Side-chain swaps in a minibinder against a fungal ferroxidase

The target was a ferroxidase from Agaricomycetes, or possibly one domain of it. The site was a face of β-strands and neighbouring loops, against which a 68-residue minibinder laid two helices.

Target sequence: MSLRQATRTTARSLSVLRRVSHSHAVRALHSLSEHRVDVSPRTQRPPRRSFATPPPQVKHSDLPIEQYHQYSDATMDKMLESLENLLDELADPEYEVEYGSGVLTLKLGSKGTYVINKQPPNKQIWLSSPFSGPKRYDYAPEQDEWVYYRDGRSLSDLLNQELSDALGRKVDLGLTDVSTQLS

Starting binder: GVPMIRRQIAYLKRIIAAMIKQYLKHVADNGGASGDDKAEDKSANEASVKHYKQALKDKQEELARALQ

In silico complex, binder last:
Amino acid sequence: MSLRQATRTTARSLSVLRRVSHSHAVRALHSLSEHRVDVSPRTQRPPRRSFATPPPQVKHSDLPIEQYHQYSDATMDKMLESLENLLDELADPEYEVEYGSGVLTLKLGSKGTYVINKQPPNKQIWLSSPFSGPKRYDYAPEQDEWVYYRDGRSLSDLLNQELSDALGRKVDLGLTDVSTQLS
Amino acid sequence: GVPMIRRQIAYLKRIIAAMIKQYLKHVADNGGASGDDKAEDKSANEASVKHYKQALKDKQEELARALQ
Repeated sequence: MSLRQATRTTARSLSVLRRVSHSHAVRALHSLSEHRVDVSPRTQRPPRRSFATPPPQVKHSDLPIEQYHQYSDATMDKMLESLENLLDELADPEYEVEYGSGVLTLKLGSKGTYVINKQPPNKQIWLSSPFSGPKRYDYAPEQDEWVYYRDGRSLSDLLNQELSDALGRKVDLGLTDVSTQLS
Repeated sequence: GVPMIRRQIAYLKRIIAAMIKQYLKHVADNGGASGDDKAEDKSANEASVKHYKQALKDKQEELARALQ
């Protein structure tokens, strides 16, 4: 019984196949030197300068393609992990997260579906929100986050806010400090 | 293998359908947005759909090769 149980504990993580194939399949795309992004600090200190002033000018990141893959893969993996934990707590059969072919989908039943993908040619993460529409995020070194150039807000802030509002509870997916999540 | 490739094809088809449907709803709900914001949203949605359609085509070709 005991030894058989040890070999069976990996059954819980059988979705590894989905993660592995997606992460590896996207790595091959790195043809363009894309963007450098430079935005205000995200720590809430003076973070929302846009309240009283125009949004900060966003500079394109000069992120090497290998580092782009490391950061974006870490972000997608953390997002999947956090969403899986969230959905397990909610235990609603209409909610589902799936990660495949470099694309994450989060189905929230009648509330809609998020679609989030790596976009290596632009060194971006693209998001389609059922609530706020499409977003395209660049890595911002000063914030160590993925930031949307049009409003200067991070992927983390957007998802935490929209999911908290949609689900009626506080949500934190842990998508800050991107460079420290590489292992 | 072939079962994995078929699953990935089905997944990409669902993604394309969801993106088109939700974008149309977003446009309908966001009728008061500025012209510049609408153009950016349209461009972003079109780029995403094009990306997934290309990924789907590549997987269908991969399937065809695997069935040879």

The target's strands offered nonpolar surface at V103, V115 and W126, along with the charges of E98 and R136, while its loops supplied P130, S132 and R150. All structures and outcomes here were computed, so they describe the predicted quality of an interface and were never checked by experiment. Each mutant was made from, and compared with, the best design so far, called the reference.

1. We began with Y52N, in helix 2. The tyrosine had rested against the target's V103, V115 and N117 and hydrogen-bonded to N117. Predicted affinity decreased, and the starting design remained the reference. Asparagine only grazed V103 and N117, and the binder shifted. The small polar side chain probably could not cover the surface that the ring had covered.

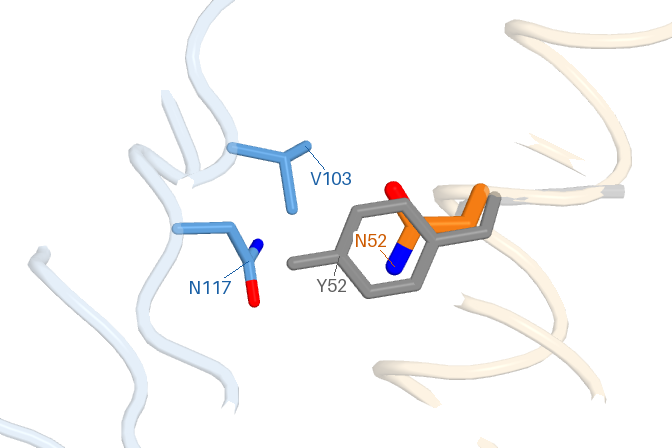
Y52N near target V103 and N117, with the old side chain in gray, the new one in orange and target residues in blue. Only one of the repeated predictions is pictured each time, with dashes for its possible hydrogen bonds; the text goes by what most predictions agree on, which may be fewer bonds.

2. In helix 1, Y11R replaced a tyrosine that lay against target E98, G100 and T105 and hydrogen-bonded to the backbone of E98 and V103. The predicted gain was large, and this mutant became the reference. Arginine kept those backbone bonds and formed a salt bridge with E98, which binder R14 gave up, while binder I15 moved from target V103 to V115. Shedding the bulky ring may have let the helix settle better, whether or not the new charge mattered.

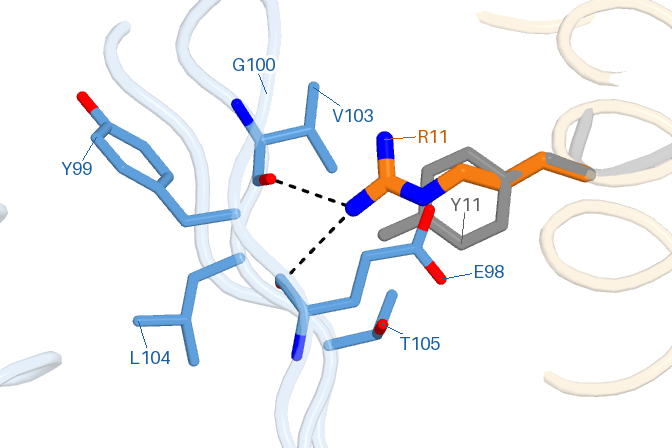
Y11R beside target E98, G100, V103 and T105.

3. M19R/S48T changed a methionine that brushed target V115 and S128 and a serine that just reached W126. By the model, this mutant was far less likely to bind, and it was dropped. Arginine leaned on S128 and threonine on W126, but the binder moved and its I15 lost target V115. A long, charged side chain beside that valine was a plausible cause, though the threonine could not be ruled out.

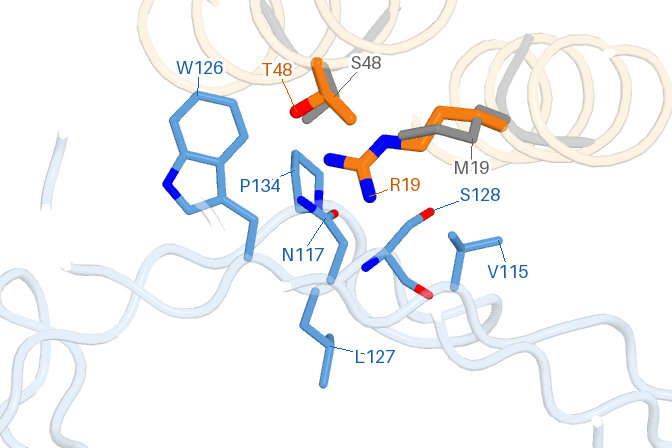
M19R/S48T with target V115, N117, W126 and S128.

4. Next came Q22N/Y52F. The glutamine had touched target T113 and P130 and bonded to the T113 backbone, while the tyrosine had covered V103, V115 and N117. Predicted affinity increased greatly, and both swaps entered the reference. Asparagine kept the T113 bond, added hydrogen bonds to the backbone and side chain of target S128, and nestled against S129 and P130. Phenylalanine preserved the ring's packing without the N117 bond. Binder A18, M19 and H26 also gained contacts, suggesting that the shorter amide drew helix 1 closer, although the swaps' contributions could not be separated.

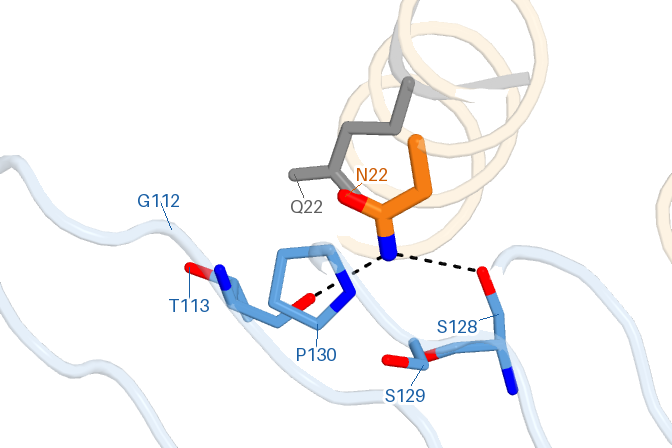
Q22N among target T113, S128, S129 and P130.

5. N22T/S48D altered that asparagine, bonded to target T113 and S128, and the serine on W126. The result was a predicted loss, so the reference stood. Aspartate stayed on W126 and gained a salt bridge to target R136, but threonine made only glancing contact, and binder M19 and H26 lost contacts too. The missing hydrogen bonds at position 22 probably outweighed the new charge pair.

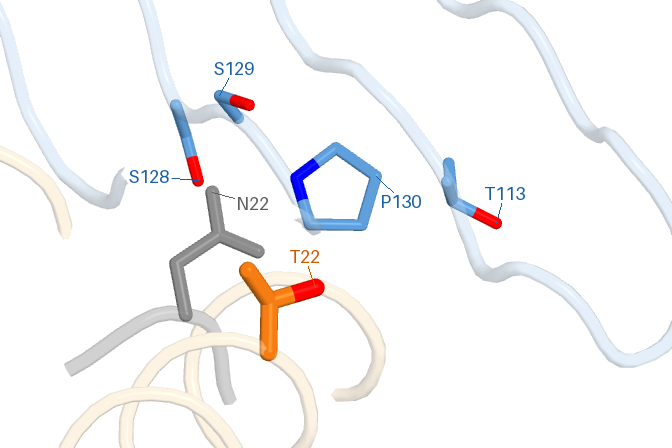
N22T facing target T113, S128, S129 and P130.

6. In R7L/N45V, the arginine had no lasting partner on the target, and the asparagine skimmed target P134. Predicted affinity was about the same, and neither swap was kept. Valine settled against P134, while leucine found no partner either. The added packing was apparently too modest to matter.

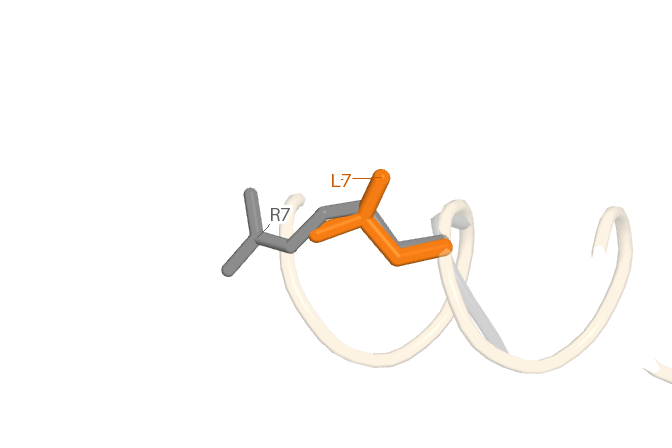
R7L, with no target residue near enough to be drawn.

7. R7K/R14E replaced two arginines, neither of which held a steady target contact in the reference. The model saw no real change, and the reference was retained. Lysine remained unengaged, while glutamate formed a salt bridge with target K107. Such pairs often yield little when water competes for both charges, which may have been the case here.

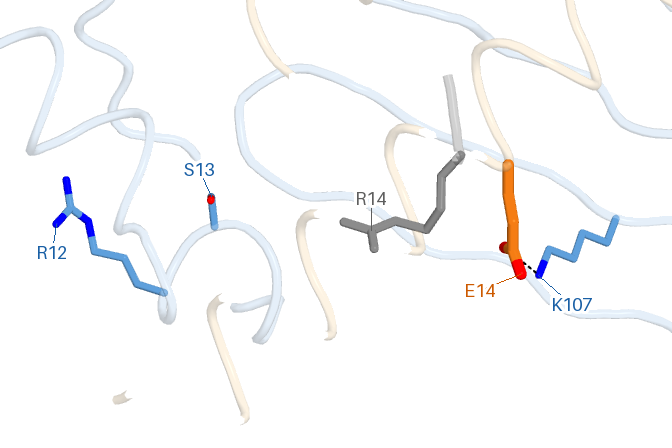
R14E with the target's K107, R12 and S13.

8. F52Q exchanged the ring lying on target V103, V115 and N117 for a flexible amide. This swap was expected to hurt badly and was set aside. The binder adopted a different pose, with glutamine hydrogen-bonded to the backbone of target S101. Together with Y52N, this suggested that the patch needed broad nonpolar cover that an amide could not supply.

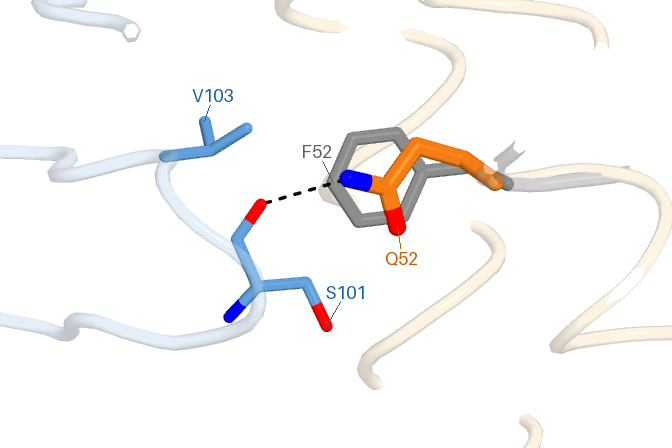
F52Q near target S101 and V103.

9. H26N removed a histidine that lay along target S132, G133 and P134 and bonded to the S132 backbone. Predicted binding held level, and the histidine stayed. Asparagine still touched S132 and G133 but lacked the hydrogen bond, and several binder links to target R150 also disappeared. Those contacts therefore seemed dispensable.

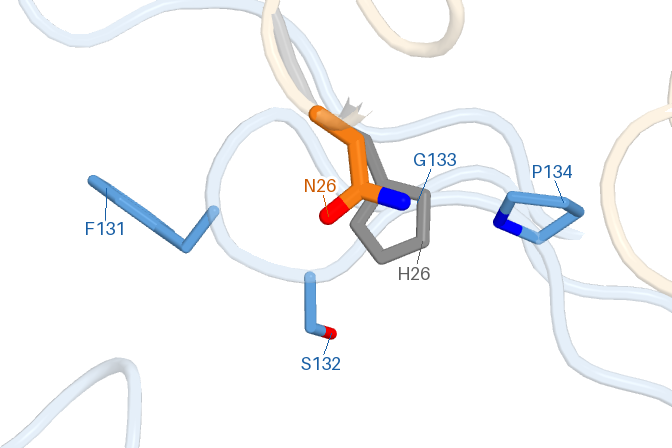
H26N alongside target S132, G133 and P134.

10. E40D shortened a glutamate that rested on target R150 and paired with its charge. By the model, the mutant was about as likely to bind as the reference, which was kept. Aspartate still made the salt bridge, so the extra reach of glutamate appeared unnecessary.

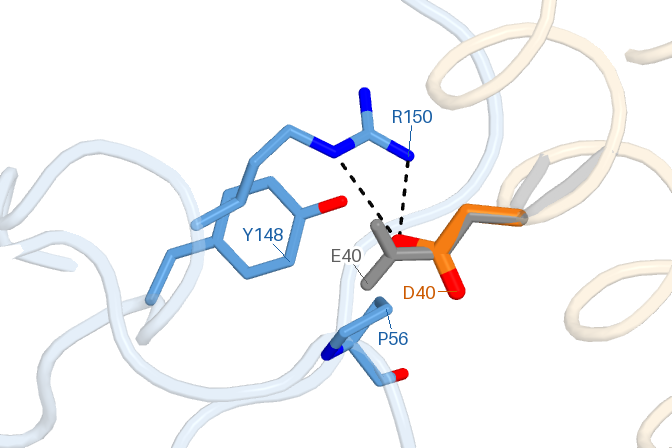
E40D near target Y148 and R150.

11. N22Q/D37L changed the asparagine bonded to target T113 and S128, and an aspartate that met R150 through packing, a salt bridge and a backbone hydrogen bond. Predicted affinity fell, and the pair was discarded. Glutamine kept the T113 bond but not those to S128, the contacts gained by binder A18, M19 and H26 in mutant 4 vanished, and leucine did not engage the target. This fitted a preference for the shorter amide, though D37L may have contributed.

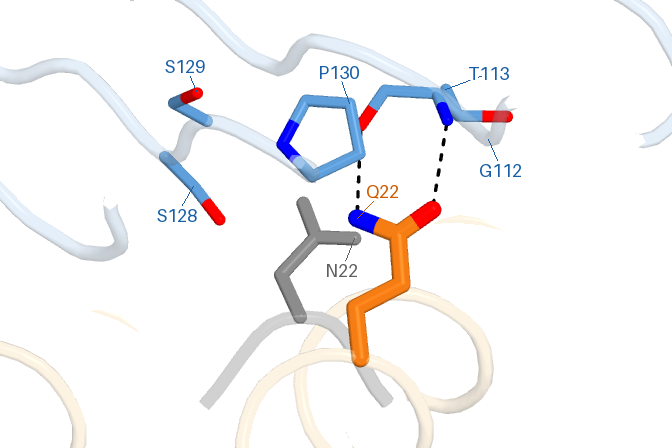
N22Q beside target T113, S128 and P130.

12. D37E lengthened that same aspartate on target R150. There was neither a predicted gain nor a loss, and aspartate was retained. Glutamate still leaned on R150 but formed neither the salt bridge nor the hydrogen bond, which suggested that these added little.

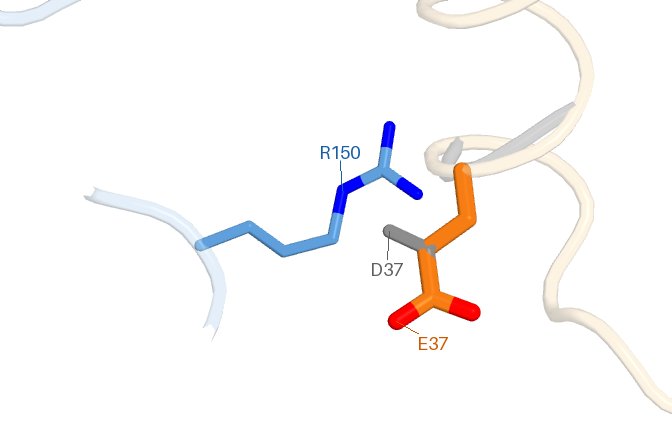
D37E next to target R150.

13. In D41N/H51N, the aspartate had touched target P134 and paired with R150, while the histidine had only brushed N117 and Q119. Predicted affinity hardly moved, leaving the reference in place. Binder N41 stayed on P134, and binder N51 hydrogen-bonded to Q119, while several links to R150 were lost. The changes may have cancelled, or each may have been minor.

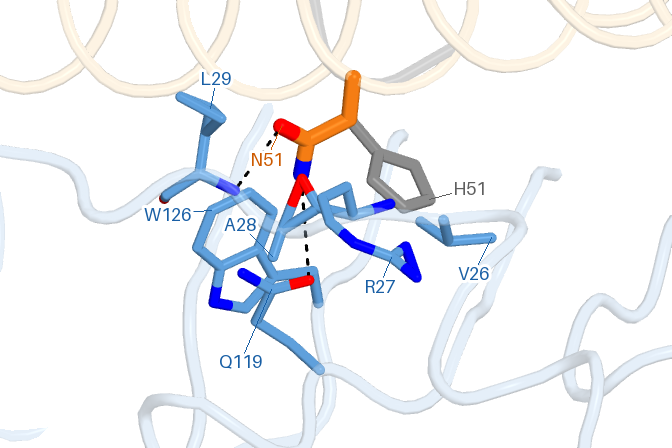
H51N with target residues including Q119 and W126.

14. R11S/E40Q took the charges from an arginine paired with target E98 and bonded to the V103 backbone, and from a glutamate paired with R150. The swaps were expected neither to help nor to hurt, and were not adopted. Serine scarcely reached E98, while glutamine lay against R150 and hydrogen-bonded to it. The predicted gain from Y11R may thus have owed more to losing tyrosine than to acquiring a salt bridge.

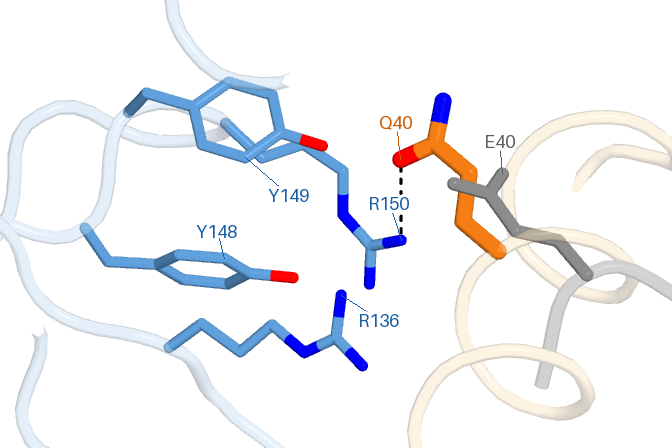
E40Q among target R136, Y148, Y149 and R150.

15. D41A/A47Q replaced the aspartate on target P134 and R150 and an alanine on W126. Modelled binding was essentially unchanged, and so the reference stood. The new alanine still touched P134 and the glutamine W126, but binder positions 40 and 41 lost their salt bridges to R150. Keeping the packing was apparently enough.

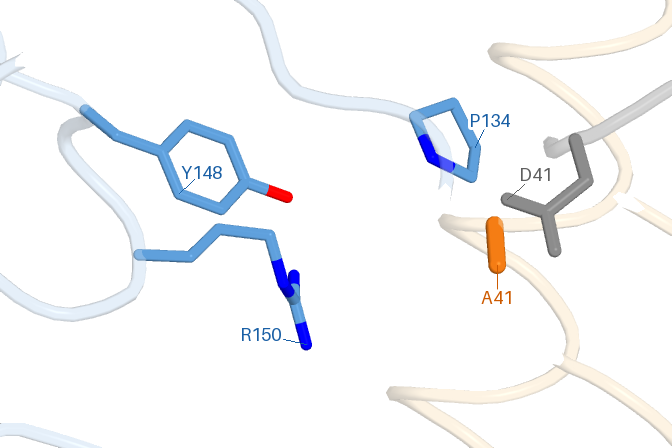
D41A near target P134, Y148 and R150.

16. M19V/G31P changed a methionine lying on target V115 and S128, and a binder loop glycine with no regular target contact. Predicted affinity increased, and this mutant became the reference. Valine touched only V115, proline stayed clear of the target, and the pose shifted. The contacts did not explain the gain. A compact side chain may have fitted better, or proline may have stiffened the loop.

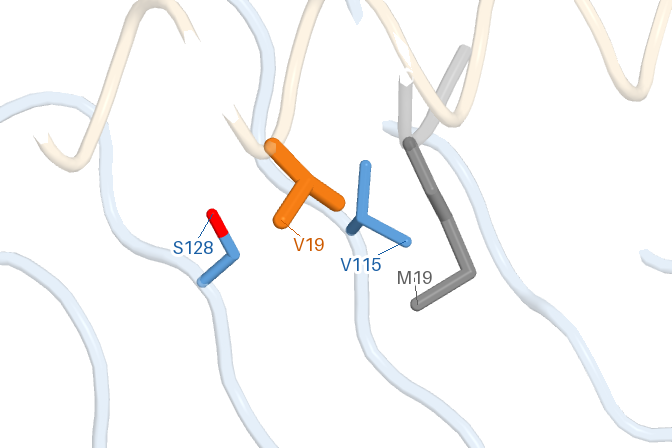
M19V against target V115 and S128.

The best design overall was mutant 16, carrying Y11R/M19V/Q22N/G31P/Y52F. By the model it was far more likely to bind than the start, and its interface was predicted with confidence.

Final binder: GVPMIRRQIARLKRIIAAVIKNYLKHVADNPGASGDDKAEDKSANEASVKHFKQALKDKQEELARALQ

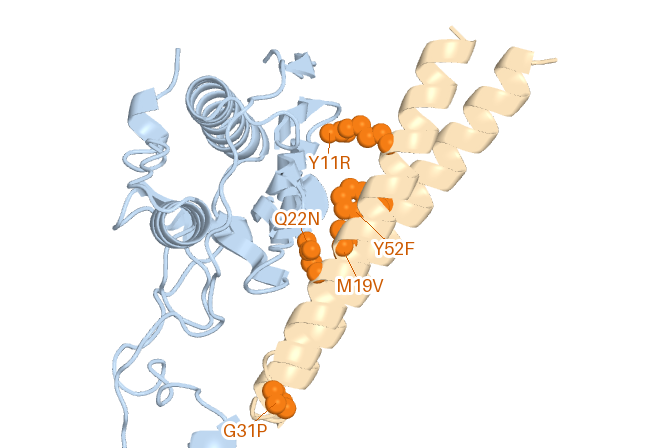
The final complex, with the target in pale blue, the binder in pale orange and side chains that differ from the start as orange spheres.

What, then, did this target want from a binder? The predictions most clearly favored an aromatic ring at binder position 52, over target V103, V115 and N117, with no need for a hydroxyl. They also favored asparagine at 22, hydrogen-bonded to target T113 and S128, and a nonpolar residue at 19 against V115, best as valine accompanied by proline at 31. None of those three positions was changed alone. At binder position 11, arginine was much preferred to tyrosine, though serine was tolerated alongside E40Q.

The predictions argued against amides at binder position 52 and, less certainly, against arginine at 19 and threonine or glutamine at 22. The binder's acidic positions 37, 40 and 41, around target R150, accepted most changes tried, and extra salt bridges were no reliable route to predicted affinity. The model favored covering the target's valines and fitting short polar groups closely to its backbone.